Q: What are the starting sequences, and how does the design sit?

A: The target is a stress responsive alpha/beta barrel protein from Actinomycetota, possibly a single domain of it, and the binder is a nanobody, numbered sequentially along its chain.

Target: MSITHIAMFRFRDGVTDDQIAKFEAELATMPERTGCLQAYRYGRDLGARDGNFDFGVVAELGSADEIDGYLDHPAHLELVRDHVLHIVAERKAVQFSTDALERHLRTGKTMEGRRA

Starting nanobody: QVQLQESGGGLEQPGGSLRLSCATSGVTLSKYYIGWYRQAPGKQRELVATFYGDVPPHYADFVEGRFTISRDNAKNTVYLQMNGLRPEDTAVYYCHAFNFDAPSADELDYWGQGTQVTVSS

Every structure here is computed rather than measured, as is every verdict on whether a change helps, harms or preserves binding.

The nanobody's Y33 in CDR1, Y37 in the framework, and T50, Y52, V55 and H58 in CDR2 lie along a helical stretch of the target that includes L77, R81 and H86. CDR3 covers part of that stretch and reaches the target's strand at A89 to K92, as well as its loop residue R12. Each trial is compared with the incumbent, the best design up to that point.

Q: How does F98→Y in CDR3 fare?

A: It comes out far behind in the prediction. F98 rests against the target's V84 and L85, whereas tyrosine keeps only L85, and the nanobody's F100 loses its backbone hydrogen bond to target R91. The added hydroxyl probably fits poorly on this hydrophobic patch and disturbs the loop.

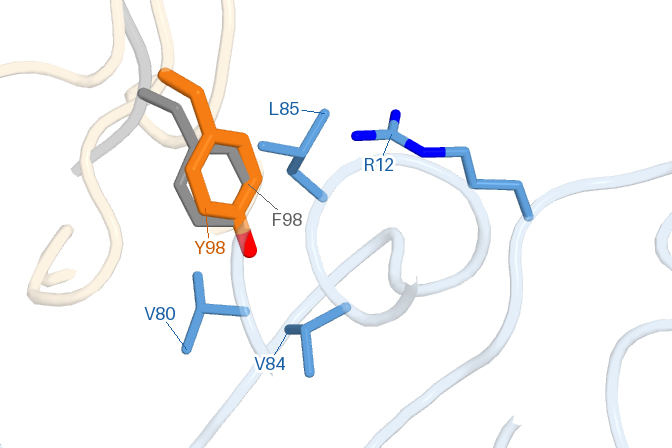
F98→Y with target R12, V80, V84 and L85; in the close-ups the old side chain is gray, the new one orange and the target's residues blue. Dashes in these pictures mark polar contacts in a single prediction; the text counts only contacts that most of the models share.

Q: What about Y52→H/D101→G, in CDR2 and CDR3?

A: The prediction puts this pair far behind. In the incumbent, Y52 lies against target L77 and hydrogen-bonds to target D72, while D101 forms a salt bridge with target R91. The variant has no reliable modelled pose, so its contacts are unknown. A smaller, more polar ring and the loss of a charge could each contribute.

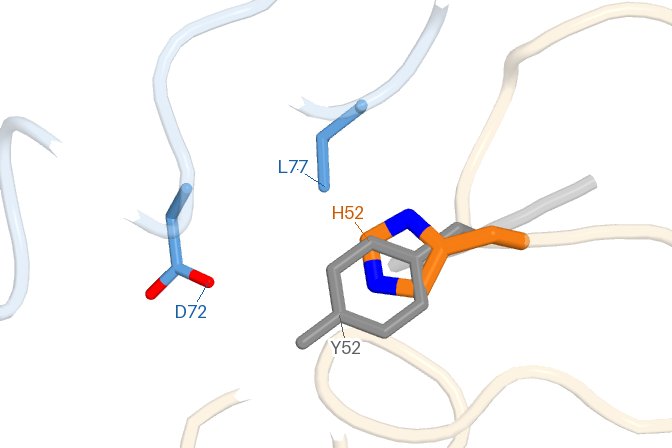
Y52→H with target D72 and L77.

Q: And Y52→F/L108→F, also in CDR2 and CDR3?

A: That comes out behind in the prediction. F52 stays on target L77 but lacks the hydroxyl that bonded to D72. L108 touches target A89, and the larger F108 spreads over V88, A89, E90 and R91. The wider contact brings no net gain, though this trial cannot say which change is responsible.

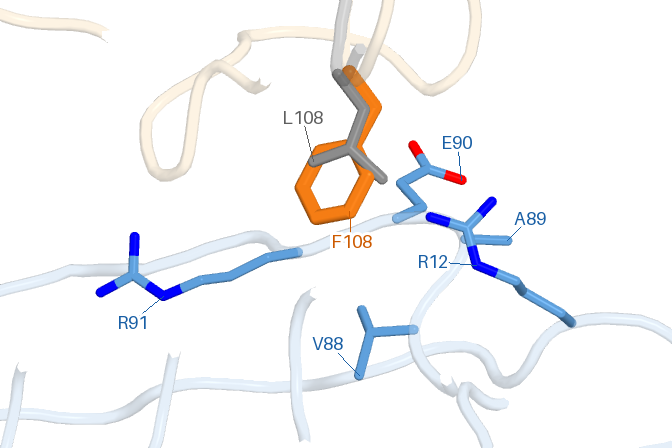
L108→F with target R12, V88, A89, E90 and R91.

Q: What happens with F100→N/D101→E in CDR3?

A: The variant falls behind in the prediction. F100 nestles among the target's H76, V80, V84 and R91, with a backbone hydrogen bond to R91; asparagine retains only the V80 contact. Glutamate preserves the charge at 101, yet merely grazes target L71 and R91, without the salt bridge. The nanobody's H96 gains contact with target L85, which apparently does not compensate.

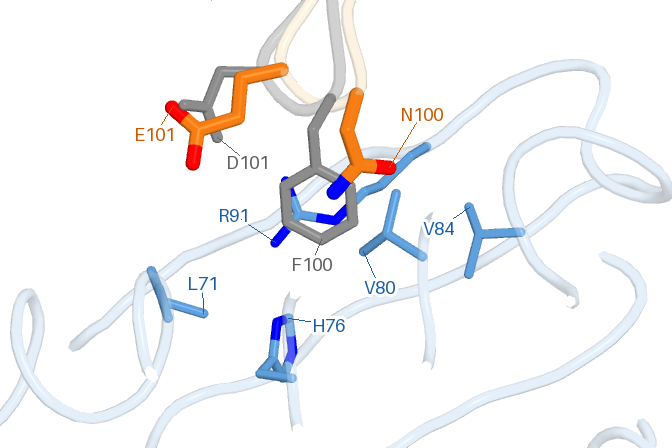
F100→N/D101→E with target L71, H76, V80, V84 and R91.

Q: How does F100→Q do by itself?

A: It lands far behind in the prediction. Glutamine also touches only target V80, giving up H76, V84 and R91, backbone hydrogen bond included. This change stands alone, so the loss belongs to position 100. A flexible polar amide seems a poor substitute for a broad hydrophobic ring between the target's helix and strand.

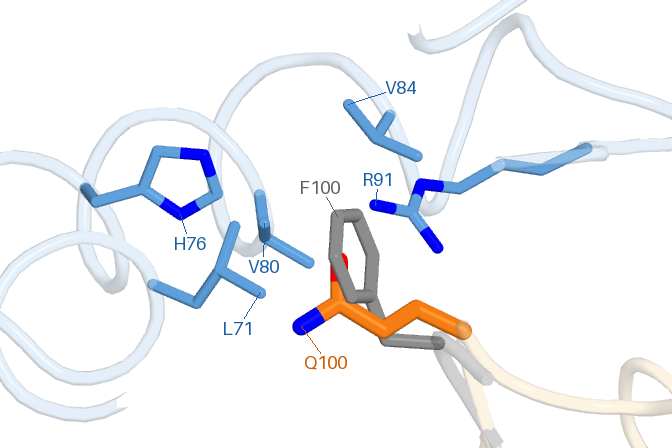
F100→Q with target L71, H76, V80, V84 and R91.

Q: What of F98→Y/D109→Y, both in CDR3?

A: In the prediction, it is far behind the incumbent. No dependable pose emerges to show what becomes of F98's contacts with target V84 and L85, or of D109's salt bridge with target R12. Tyrosine at 98 is already costly alone, so this says little about position 109.

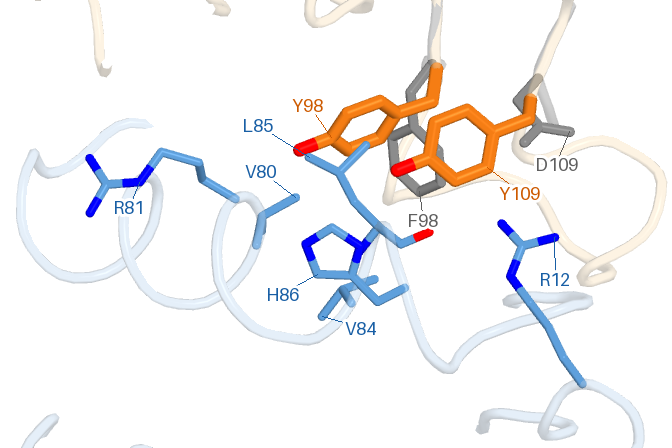
F98→Y/D109→Y laid onto the earlier design's pose, with target R12, V80, R81, V84, L85 and H86.

Q: And A105→M/D109→Y in the same loop?

A: This pair comes out far behind in the prediction. Methionine touches target E90, as alanine does. Y109 trades the salt bridge with target R12 for a hydrogen bond to the backbone of target V88. The pose shifts, and the nanobody's Y37, F98 and L108 lose contact with target H86, V84 and A89, respectively. The extra bulk or the missing charge may be unseating it.

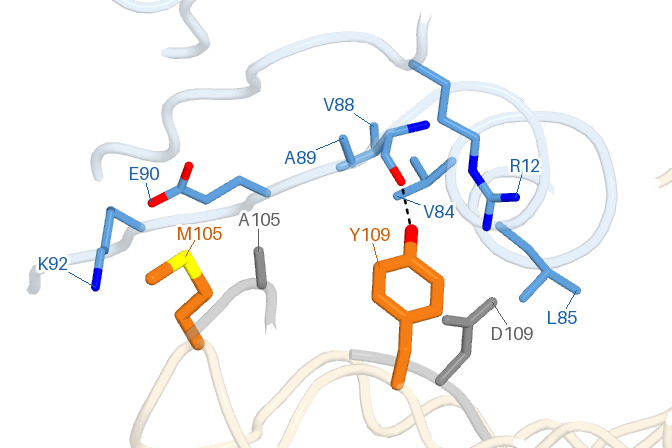
A105→M/D109→Y with target R12, V84, L85, V88, A89, E90 and K92.

Q: Where does F100→Q/A105→T stand?

A: Far behind in the prediction. The incumbent has F100 between the target's helix and strand and A105 against target E90, but the variant cannot be placed with confidence. Glutamine at 100 may be enough to explain the result, which leaves threonine's effect unknown.

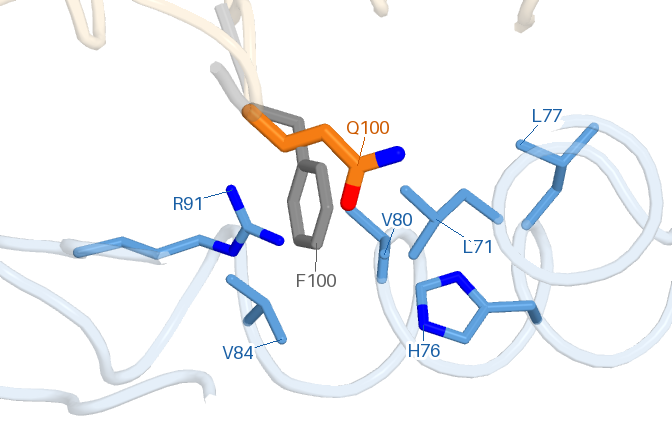
F100→Q with target L71, H76, L77, V80, V84 and R91.

Q: What does V55→I/P56→R do in CDR2?

A: It comes out ahead in the prediction and becomes the incumbent. V55 touches only target L77, while the longer isoleucine reaches P74 and E78 too. P56 has no steady contact, but R56 makes a backbone hydrogen bond with target R81. The nanobody's Y33 also gains contact with R81 and a hydrogen bond to the backbone of target L77. Fuller packing and release from proline's constraints may both help seat the loop; neither change is tested alone.

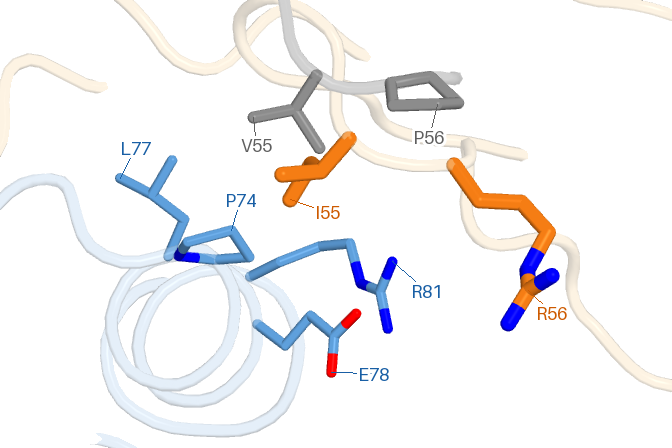
V55→I/P56→R with target P74, L77, E78 and R81.

Q: How about H58→K, further along CDR2?

A: The prediction places it ahead, so K58 joins I55 and R56 in the incumbent. Histidine lies against target R81. Lysine keeps that contact and adds a salt bridge with target D82. Its long chain seems well suited to running past the arginine and bringing a positive charge to the neighboring acid.

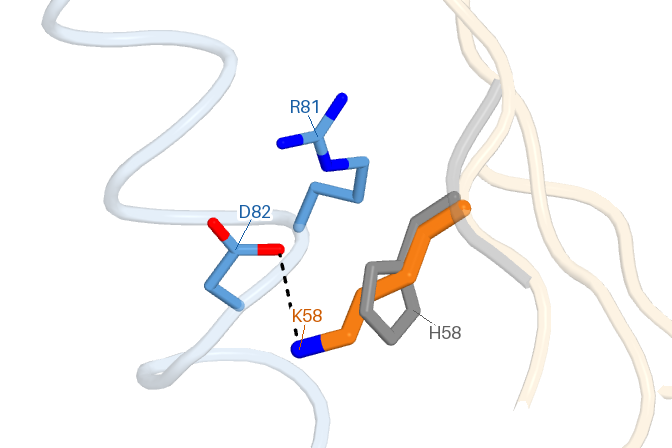
H58→K with target R81 and D82.

Q: What does Y52→F do on this incumbent?

A: It comes out about level in the prediction, and Y52 stays. Both rings rest on target L77, and in this incumbent the tyrosine no longer hydrogen-bonds to target D72. The hydroxyl therefore looks dispensable here. That casts some suspicion on L108→F in the earlier pairing, although the D72 bond was still there to lose in that background.

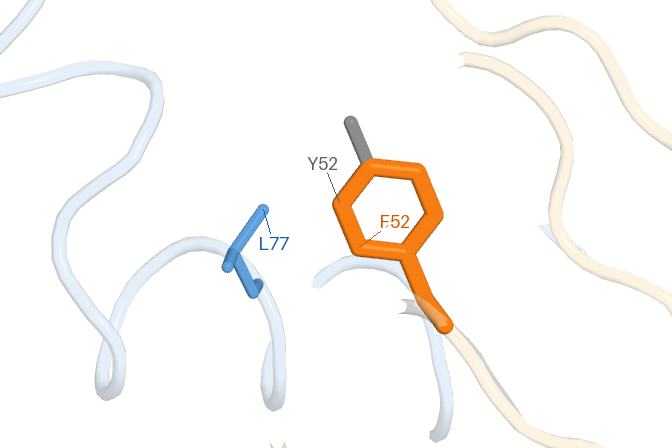
Y52→F with target L77.

Q: And Y52→N?

A: That change ends up far behind in the prediction. Asparagine only brushes target L77, where tyrosine sits firmly. Since phenylalanine serves about equally well, the position appears to need a large hydrophobic surface against the leucine.

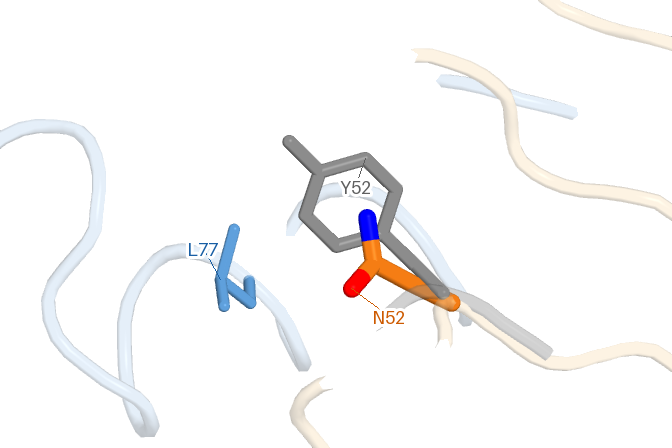
Y52→N with target L77.

Q: How does K58→H/S104→D fare, in CDR2 and CDR3?

A: It comes out behind in the prediction. Returning to histidine preserves the contact with target R81 but removes the salt bridge with D82. Position 104 hardly reaches target K92 as either serine or aspartate, so the new acid forms no replacement bridge. The result fits the advantage lysine shows alone, without excluding an effect at 104.

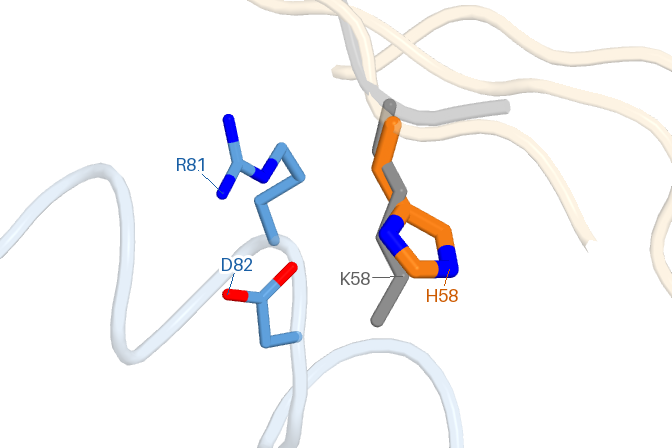
K58→H with target R81 and D82.

Q: What about D109→L in CDR3?

A: The prediction has it behind the incumbent. Leucine is similar in shape to aspartate but uncharged, and only skims target R12 in place of the salt bridge. The nanobody's L108 picks up target V88, while its K58 loses the bridge to target D82. The charge at 109 likely helps hold the wider interface in position.

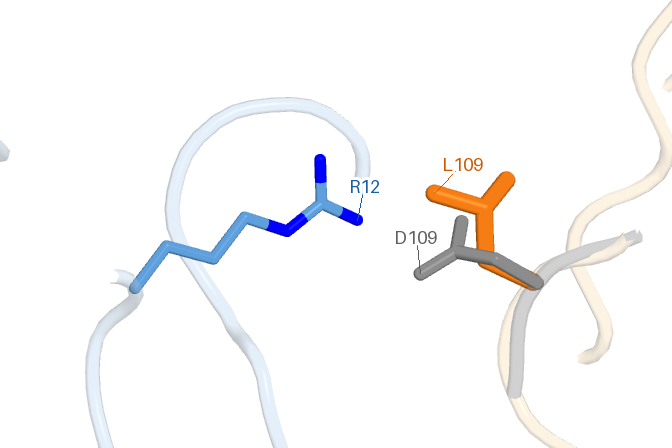
D109→L with target R12.

Q: And R56→E/D109→Q?

A: This variant trails in the prediction. E56 keeps the backbone hydrogen bond with target R81, so that bond does not require arginine. Q109 hydrogen-bonds to target R12 but cannot form a salt bridge, and the incumbent's H96 contact with target L85 disappears. Losing the charge pair is a plausible cause, as is placing an acid near a helix bearing E78 and D82.

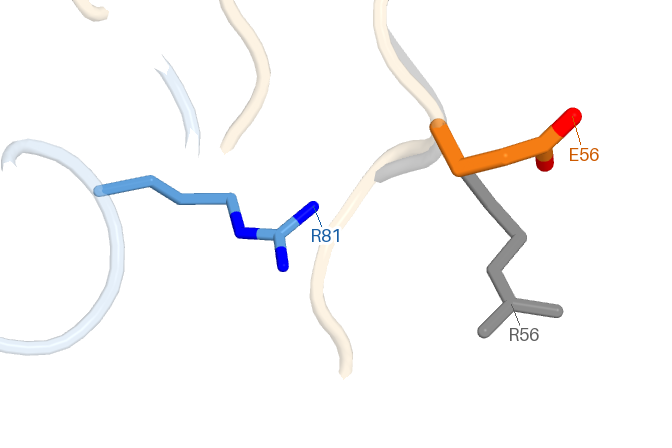
R56→E with target R81.

Q: What comes of F100→S/P103→Y in CDR3?

A: It finishes far behind in the prediction. The backbone hydrogen bonds survive, from position 100 to target R91 and from 103 to target K92. Serine, however, loses all the ring's packing against H76, V80, V84 and R91, and the nanobody's H96 leaves target L85. Backbone bonds alone seem insufficient, though replacing proline may also alter the loop.

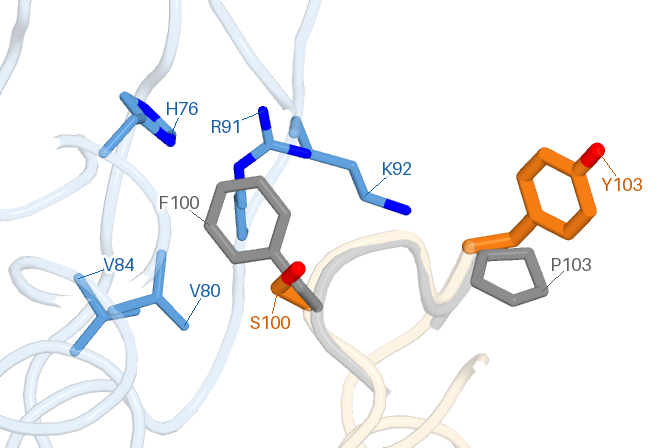
F100→S/P103→Y with target H76, V80, V84, R91 and K92.

Q: How does K58→Y/L108→F do?

A: It comes out far behind in the prediction. Tyrosine lies against target R81 but gives up the salt bridge with D82. F108 again extends leucine's A89 contact to target V88, E90 and R91. The missing bridge probably contributes, but the contacts do not fully explain so large a drop. Both variants carrying F108 fall behind, although neither isolates it.

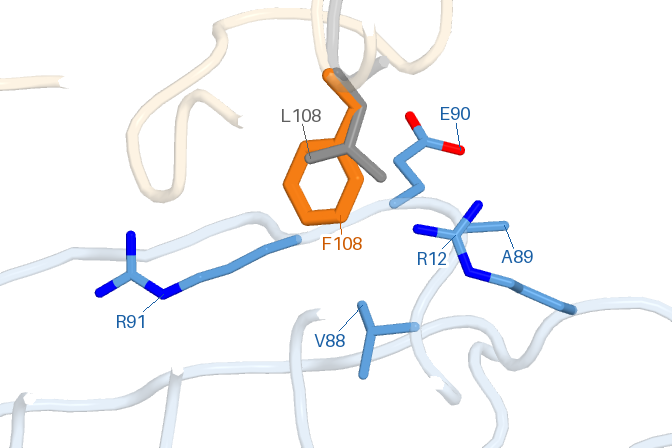
L108→F with target R12, V88, A89, E90 and R91.

Q: Which design is best overall?

A: The one carrying V55→I/P56→R/H58→K. It comes out far ahead of the start in the prediction, with a confidently modelled interface, though whether it really binds is unknown.

Final nanobody: QVQLQESGGGLEQPGGSLRLSCATSGVTLSKYYIGWYRQAPGKQRELVATFYGDIRPKYADFVEGRFTISRDNAKNTVYLQMNGLRPEDTAVYYCHAFNFDAPSADELDYWGQGTQVTVSS

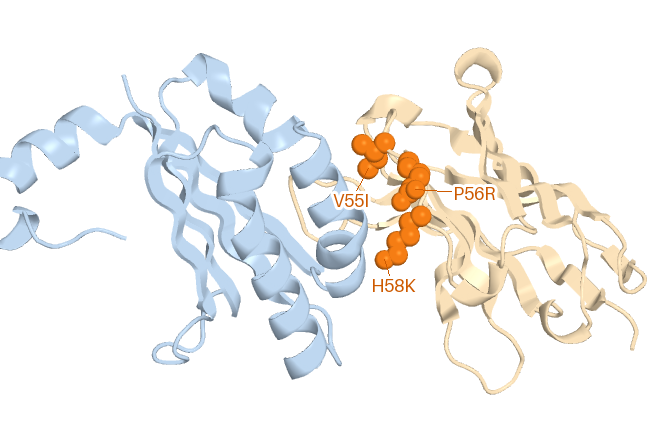
The whole final complex, with the target pale blue, the binder pale orange and the side chains that differ from the start as orange spheres.

Q: What does this target want from a binder?

A: The predictions favor hydrophobic cover for its helical face. On the nanobody, that means F100 against target H76, V80, V84 and R91, F98 against V84 and L85, and tyrosine or phenylalanine at 52 against L77. Isoleucine at 55 and arginine at 56 are favored as a pair along the stretch from target P74 to R81. The nanobody's Y33 and Y37, never varied, add hydrogen bonds to the target's L77 backbone and H86.

Around that core, the predictions favor matched charges: lysine at 58 for target D82, aspartate at 109 for target R12 and, less certainly because it is never changed alone, aspartate at 101 for target R91.

They disfavor polar replacements for the ring at 100, asparagine at 52, a hydroxyl on the ring at 98, and giving up those salt bridges. Extra bulk at 105 or 108 also deserves caution, since it appears only in pairs that fall behind, even when it touches more of the target.